Engineer: Which surface does the binder cover?

Analyst: A long, mostly helical face of an OmpH family outer membrane protein from Bacteroidota, where hydrophobic side chains lie among polar and acidic ones. All structures and outcomes here are computed, with no experimental check.

Engineer: The target is: MRKLFFLIFCAFVLNASYSQSKVGTVDLNFIISKMPELSGIQENLKTYGTDLDKQLQGKLEVYQNRLDSYNANIESLSEAQMISEQTEILNLEQEITKFQQNGVQLMRIKEDELKRPLFQKISLSLEKLAQAGNFSQVLSIDDNNTVVYLDPNLDLTLTILEDLGITVEN

The starting design, a 74-residue minibinder with two helices joined by a loop, is: MSSSKEEAKEFYKELKEIEEELKKLFKEAYEEFIKENPNADSDGLIKFGFNSGLVPVLIPLYRAFLAFIRAGRR

This is the structural model for those sequences.
């Protein structure tokens, strides 16, 4: 009787242990910051932004030259000519504003495009290591501090860096 | 009429001087930012480069100039 109750109790305890999930963490931005491809990506992004700025400067020069011409000739213009020139100047202004707003989005899209292969490399390493370590979930650590406590023994950041062949100083 | 044309010339001259000073300031800020942040992301490069500070300041100034010269003709 007592031995049977003990065996039933032990079976219950073992089943409770099988219900646990293993949750890890990873700092993706830290891994990216150590990847050798990053400097080339940042140089490409800087060059892309400089090209957009050059295009914006060209549009600004066209606008300013049109304004300067309008000012120089305004007293010789008819009312219809004044309205036509004002309309063109306002159209050029809209082109500048739209180009600047579009350029902000183009910069973000370009960064995402350039970094996508790096995130793919990390994802493959993460999948392999998470499966090998029997992790059910791995949470991304980010600068928004959504993870306020982590167990360093369940953090995959350095393990992924090692798998990628990246040396990290202790 | 002559006085109004002279005022418009002076206004435009002051705008160009302001523009040149702003270009210099944004260029210096960008160069300092790049020196301090060699690994800047797109958000950093937008904030200190890609003309984002210059255009929002200059466009209203040139609008004010346009309004000034039209009012002087009237």
């Amino acid at each position: 009787m007592r031995k049977l109750f003990f065996l039933i109790f032990c079976a219950f305890v073992l089943n409770a242990s099988y219900s646990q999930s293993k949750v890890g963490t990873v700092d993706l931005n830290f891994i990216i910051s150590k990847m050798p491809e990053l400097s080339g990506i940042q140089e490409n992004l800087k060059t892309y932004g400089t090209d957009l700025d050059k295009q914006l400067q060209g549009k600004l020069e066209v606008y300013q030259n049109r304004l300067d011409s309008y000012n120089a000739n305004i007293e010789s213009l008819s009312e219809a000519q004044m309205i036509s020139e004002q309309t063109e100047i306002l159209n050029l202004e809209q082109e500048i504003t739209k180009f600047q707003q579009n350029g902000v989005q183009l910069m973000r899209i370009k960064e995402d495009e350039l970094k996508r292969p790096l995130f793919q490399k990390i994802s493959l390493s993460l999948e392999k290591l998470a499966q090998a370590g029997n992790f059910s979930q791995v949470l991304s650590i980010d600068d928004n501090n959504t993870v306020v406590y982590l167990d360093p023994n369940l953090d995959l950041t350095l393990t992924i860096l090692e798998d990628l062949g990246i040396t990290v100083e202790n | 009429m002559s006085s109004s044309k002279e005022e418009a010339k002076e206004f435009y001259k002051e705008l160009k001087e302001i523009e040149e000073e702003l270009k210099k300031l944004f260029k210096e800020a960008y160069e300092e930012f790049i020196k301090e942040n060699p690994n800047a992301d797109s958000d950093g490069l937008i904030k200190f480069g890609f003309n984002s500070g210059l255009v929002p300041v200059l466009i209203p100034l040139y609008r004010a100039f346009l309004a000034f010269i039209r009012a002087g003709r009237r």

Are the binder mutations Tyr12→Lys, Leu45→Thr and Phe65→Tyr likely to strengthen binding?

Analyst: Yes, likely, and this variant becomes the current lead. In helix 1, Lys12 forms a salt bridge with target Asp68, which tyrosine only rested against. In helix 2, Tyr65 trades target Asn71 for Leu67 and hydrogen-bonds to Asp68. Thr45 gives up leucine's packing on target Leu45 and Lys46, barely reaching Met107. Pairing the aspartate plausibly helps, but the pose shifts and no mutation is isolated.

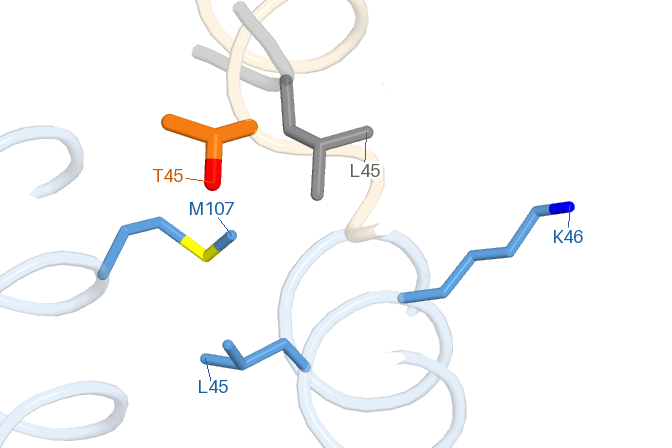
Leu45→Thr near target Leu45, Lys46 and Met107, with the old side chain gray, the new one orange and target residues blue. Throughout, dashed lines are the polar contacts of just the one model drawn; the text follows the consensus of the predictions, so the two can differ.

Engineer: Do Ala8→Met, Gly53→Pro and Tyr65→Glu improve complementarity?

Analyst: No, predicted binding worsens greatly. Glu65 replaces the hydrogen bond to target Asp68 with a nearby like charge and loses the Leu67 packing. Pro53 loses glycine's faint contact with target Gln100 and may strain helix 2. Met8, like alanine, only grazes target Asn71.

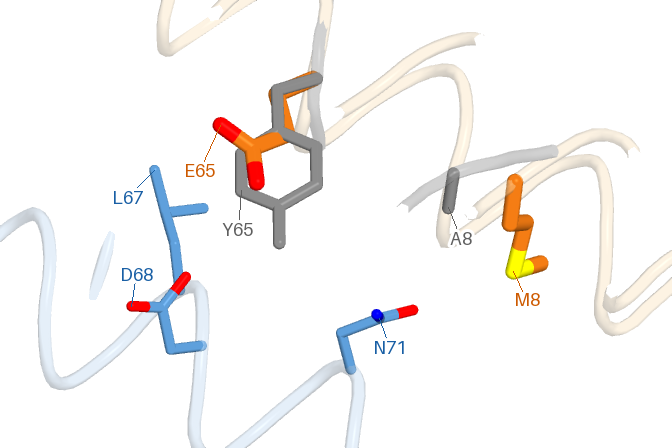
Tyr65→Glu and Ala8→Met with target Leu67, Asp68 and Asn71.

Engineer: Is it correct that Phe33→Thr with Val55→Met outperforms the current lead?

Analyst: Yes, it is predicted to, and both mutations are carried forward. Valine in helix 2 touched target Leu56 and Gln100; the longer, flexible methionine also reaches Leu60 and Ile96. Position 33 in helix 1 has no steady target contact either way, so fuller hydrophobic packing is the likelier, though unproven, cause.

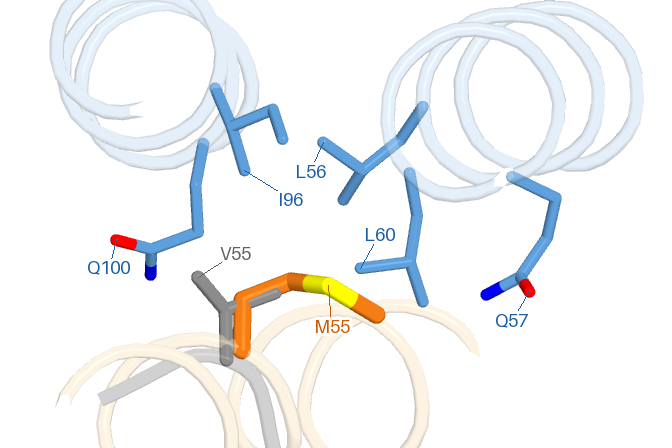
Val55→Met among target Leu56, Leu60, Ile96 and Gln100.

Engineer: How should Ala40→Pro with Met55→Ile rank against the current lead?

Analyst: Below it, by prediction. Ile55 keeps methionine's partners, and Pro40 gives the loop new packing on target Leu45, Lys46 and Met107. However, the pose shifts: binder Lys12 loses its salt bridge, and Lys5 leaves target Ala72. Those losses may outweigh the gains.

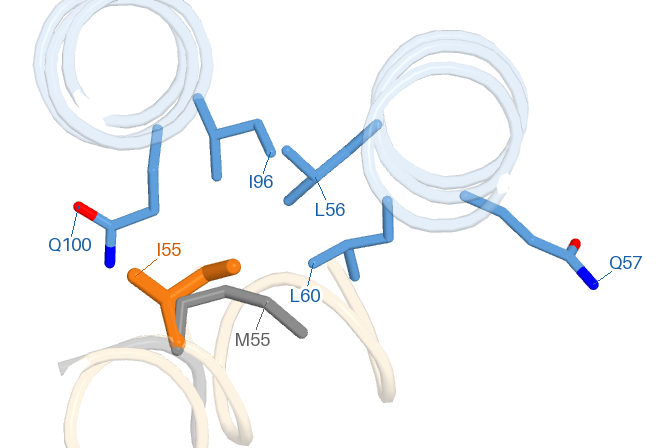
Met55→Ile among target Leu56, Leu60, Ile96 and Gln100.

Engineer: Are Met1→Ser and Lys47→Leu likely to strengthen binding?

Analyst: No, they probably weaken it. Ser1 gives the previously free N-terminus a backbone hydrogen bond to target Glu75, while position 47 in helix 2 has no steady target contact before or after. The contacts don't explain the decline.

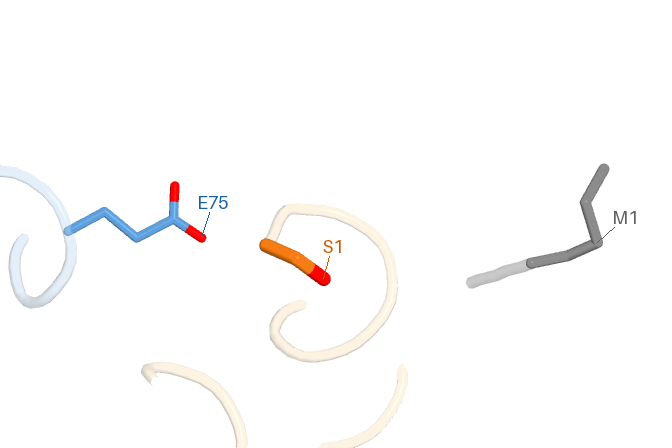
Met1→Ser near target Glu75, with the old binder laid onto the new pose.

Engineer: Do Ala8→Glu, Met55→Gln and Tyr65→Trp improve the fit?

Analyst: No, predicted binding is far worse, and no reliable pose emerges. Glutamine would bring a polar amide to methionine's largely hydrophobic site, and tryptophan lacks the hydroxyl tyrosine can offer target Asp68. Glu8 adds charge where alanine grazed target Asn71. Any of these could contribute.

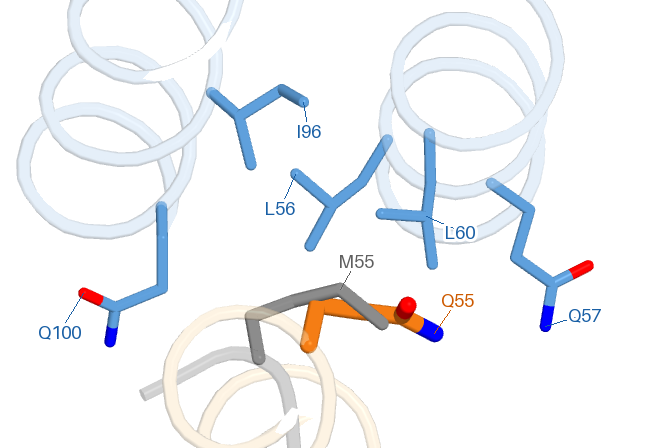
Met55→Gln with target Leu56, Leu60, Ile96 and Gln100.

Engineer: Would Asp43→Phe, Phe48→Ile and Arg73→Gln together outperform the current lead?

Analyst: No, they are expected to underperform. In helix 2, Phe48 lay against target Gly49, Leu52, Gly103, Val104 and Met107; glycines leave room for a broad ring. Isoleucine keeps only Gly49 and Met107, adding Asp53. Gln73 still touches target Ile74 and Met82 but loses arginine's hydrogen bonds to the Ile74 and Leu77 backbone. In the loop, Phe43 removes a like charge near target Glu111 and adds packing on Leu38 and Lys115, but loses a backbone hydrogen bond with Lys46.

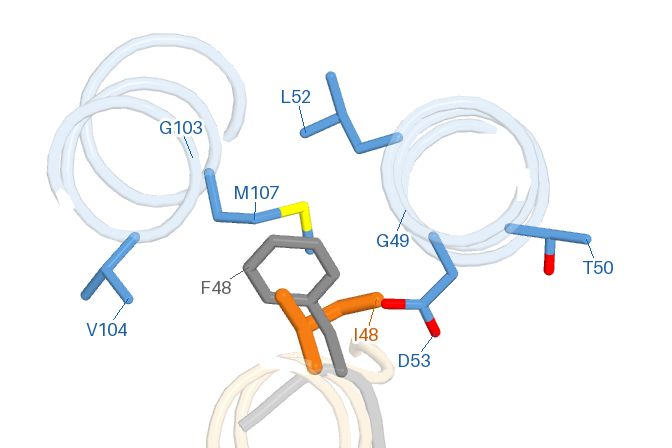
Phe48→Ile with target Gly49, Leu52, Asp53, Gly103, Val104 and Met107.

Engineer: Where does the variant with Lys9→Met, Met55→Ser and Tyr62→Asn rank?

Analyst: Far below the current lead in the predictions, which cannot place it confidently. Tyr62, midway along helix 2, lay against target Tyr63, Gln64 and Leu67 and hydrogen-bonded to Gln64. Shrinking both it and Met55 to small polar residues probably hollows out the interface. Lys9 only brushed target Asn71.

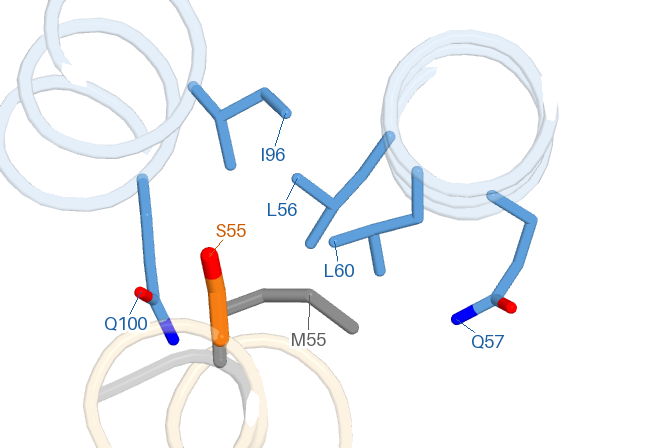
Met55→Ser with target Leu56, Leu60, Ile96 and Gln100.

Engineer: Are Glu19→Phe, Phe48→Leu and Arg73→Ser likely to strengthen binding?

Analyst: No, they probably weaken it severely, and the pose is uncertain. Phenylalanine cannot make Glu19's hydrogen bond from helix 1 to target Gln64, leucine lacks Phe48's flat ring, and serine is probably too short to replace Arg73's backbone bonds. Their separate effects are unknown.

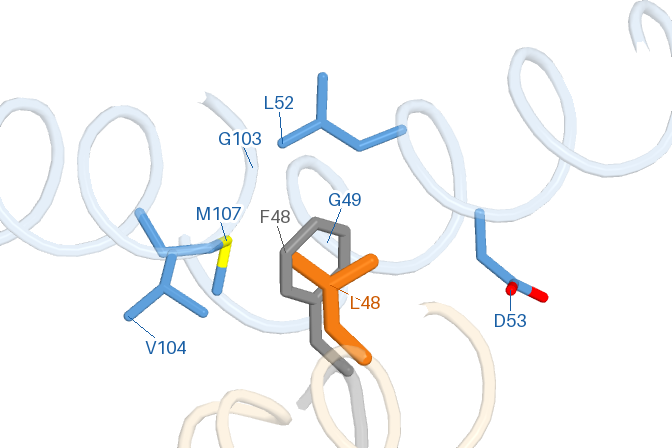
Phe48→Leu with target Gly49, Leu52, Gly103, Val104 and Met107.

Engineer: Do Asp41→Ala and Ile59→Phe improve complementarity?

Analyst: No, modelled binding falls sharply. Phe59 in helix 2 meets the same target residues as isoleucine, Tyr63, Glu93 and Ile96, but binder Glu19 loses its bond to Gln64. The ring may be too bulky there. In the loop, Ala41 makes glancing contacts, including target Gln42, where aspartate had no steady ones.

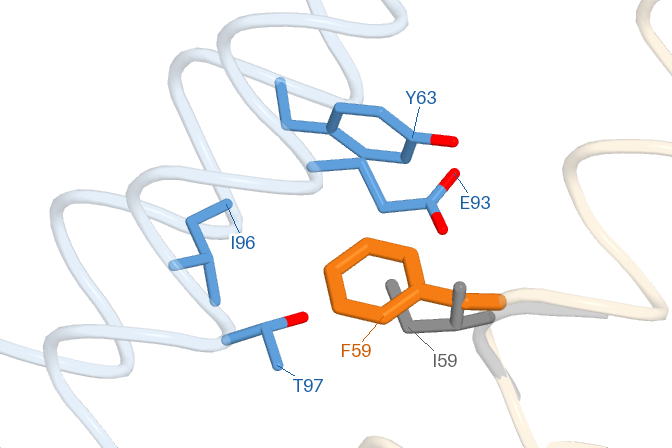
Ile59→Phe against target Tyr63, Glu93 and Ile96.

Engineer: Does Leu58→Ile with Ile59→Phe outperform the current lead?

Analyst: No, it is predicted to do far worse. Ile58 loses leucine's light touch on target Leu60. Phe59 again finds no new partners and Glu19's bond again breaks, while binder Met55 leaves target Ile96 and Tyr65 loses its bond to Asp68. The repetition points toward crowding by the ring.

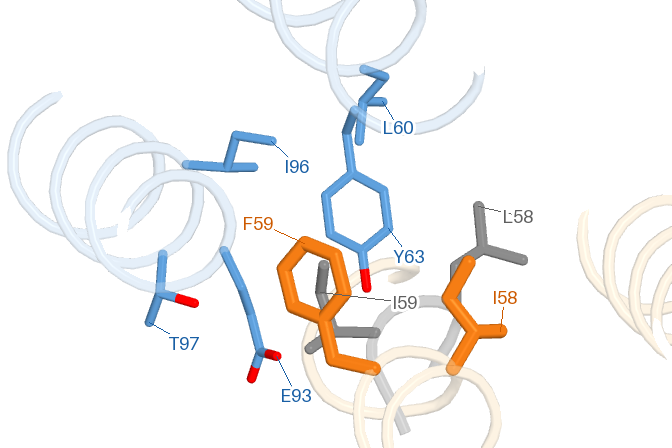
Ile59→Phe and Leu58→Ile with target Leu60, Tyr63, Glu93 and Ile96.

Engineer: How should Asp41→Ala with Lys47→Leu rank?

Analyst: Below the current lead, as computed. Ala41 and Leu47 merely skim target Gln42 and Thr50, respectively, while binder Asp43 loses its backbone bond with Lys46 and Phe48 leaves Gly49. Both replaced residues lacked steady target contacts, so their charges may matter indirectly.

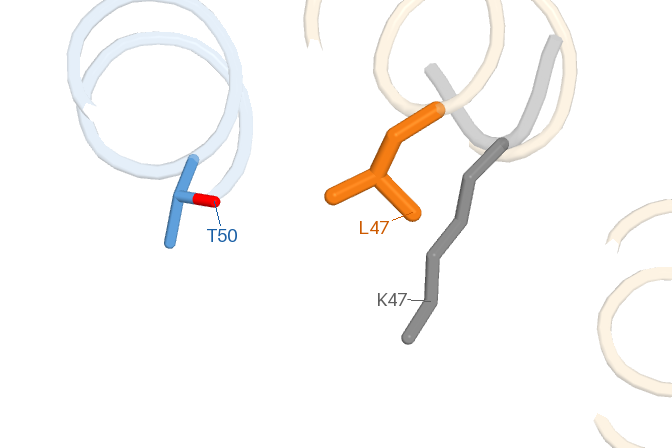
Lys47→Leu near target Thr50.

Engineer: Are Ser42→Arg, Leu66→Val and Ile69→Ser likely to strengthen binding?

Analyst: No, a large loss is predicted. Late in helix 2, Val66 keeps target Leu67 and Tyr70 but falls short of Ile89. Ser69 keeps Asn71 but gives up Leu67, Tyr70 and Ile74. This hydrophobic patch probably needs larger nonpolar side chains. In the loop, Arg42 touches target Gln42 as serine did.

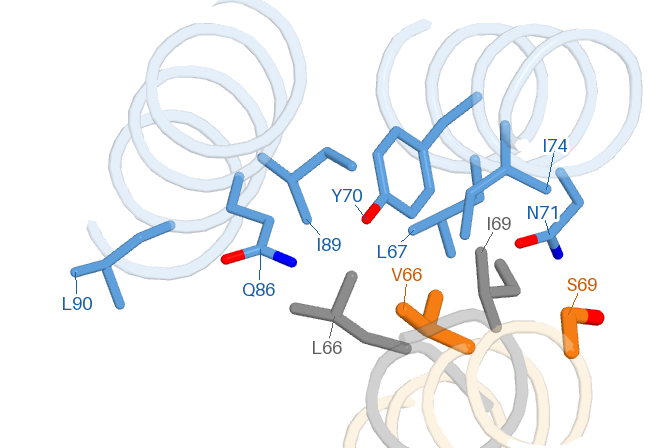
Leu66→Val and Ile69→Ser with target Leu67, Tyr70, Asn71, Ile74 and Ile89.

Engineer: Do Lys5→Arg and Arg63→Lys improve the fit?

Analyst: No, predicted binding is about the same, so the current lead stays. Lys63 in helix 2 preserves the salt bridge to target Glu93. Arg5 in helix 1 keeps target Asn71 and exchanges packing and a backbone bond at Ala72 for a salt bridge with Glu75. Retaining positive charge may be enough.

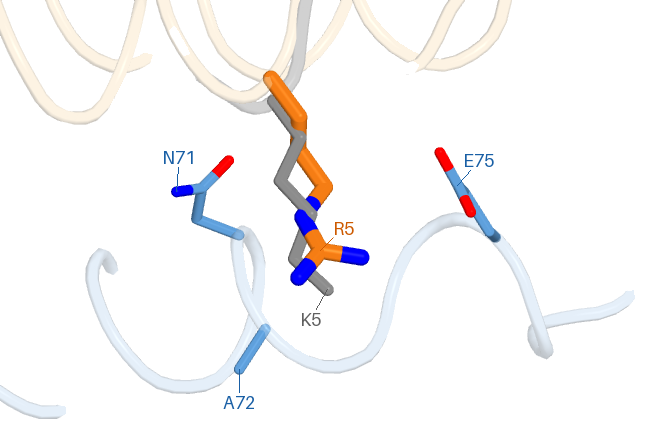
Lys5→Arg with target Asn71, Ala72 and Glu75.

Engineer: Would Gly44→Ala, Met55→Tyr and Leu66→Phe outperform the current lead?

Analyst: No, they are expected to fall far short. Tyr55 hydrogen-bonds to target Asp53 and Gln57 but leaves Ile96 and Gln100, and Phe66 swaps Ile89 for Asn71. Ala44, where the loop's glycine grazed target Lys46, packs on Leu45 and Lys46 and makes a backbone bond to Gln42. The pose shifts and binder Lys12's salt bridge breaks, suggesting the added bulk displaces the binder.

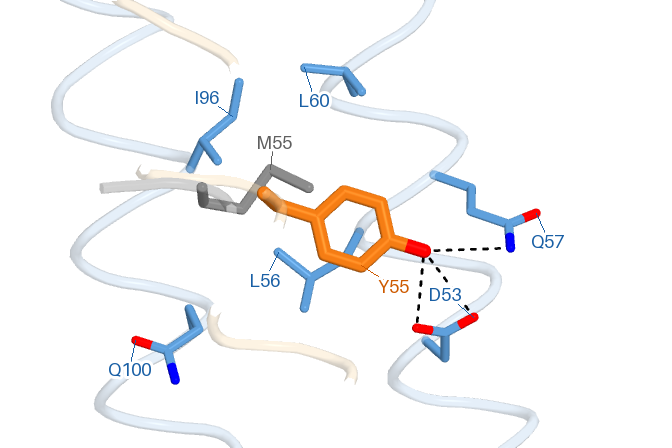
Met55→Tyr with target Asp53, Leu56, Gln57, Leu60, Ile96 and Gln100.

Engineer: Which design comes out best overall?

Analyst: The one carrying Tyr12→Lys, Phe33→Thr, Leu45→Thr, Val55→Met and Phe65→Tyr. It is predicted to bind better than the start, with a confidently modelled interface.

Its sequence is: MSSSKEEAKEFKKELKEIEEELKKLFKEAYEETIKENPNADSDGTIKFGFNSGLMPVLIPLYRAYLAFIRAGRR

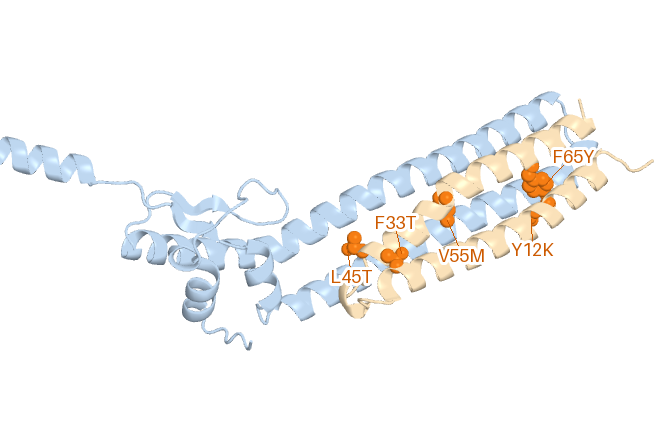
The whole final complex, with the target pale blue, the binder pale orange and side chains that differ from the start as orange spheres.

Engineer: What does this target want from a binder?

Analyst: Mutations came in groups, so each preference is an inference. The predictions favor well-fitted packing along binder helix 2: a flat ring at 48 over the target's glycines, flexible methionine at 55 between target Leu56, Leu60 and Ile96, tyrosine at 62, and leucine or isoleucine as in Ile59, Leu66 and Ile69.

Around that core, they favor binder Lys12 and Tyr65 pairing with target Asp68, Glu19 with Gln64, Arg73 with the target backbone, and either lysine or arginine at 5 and 63. They disfavor negative charge at binder position 65, rings at 55, 59 or 66, small or polar replacements in the core, and making Asp41 or Lys47 nonpolar.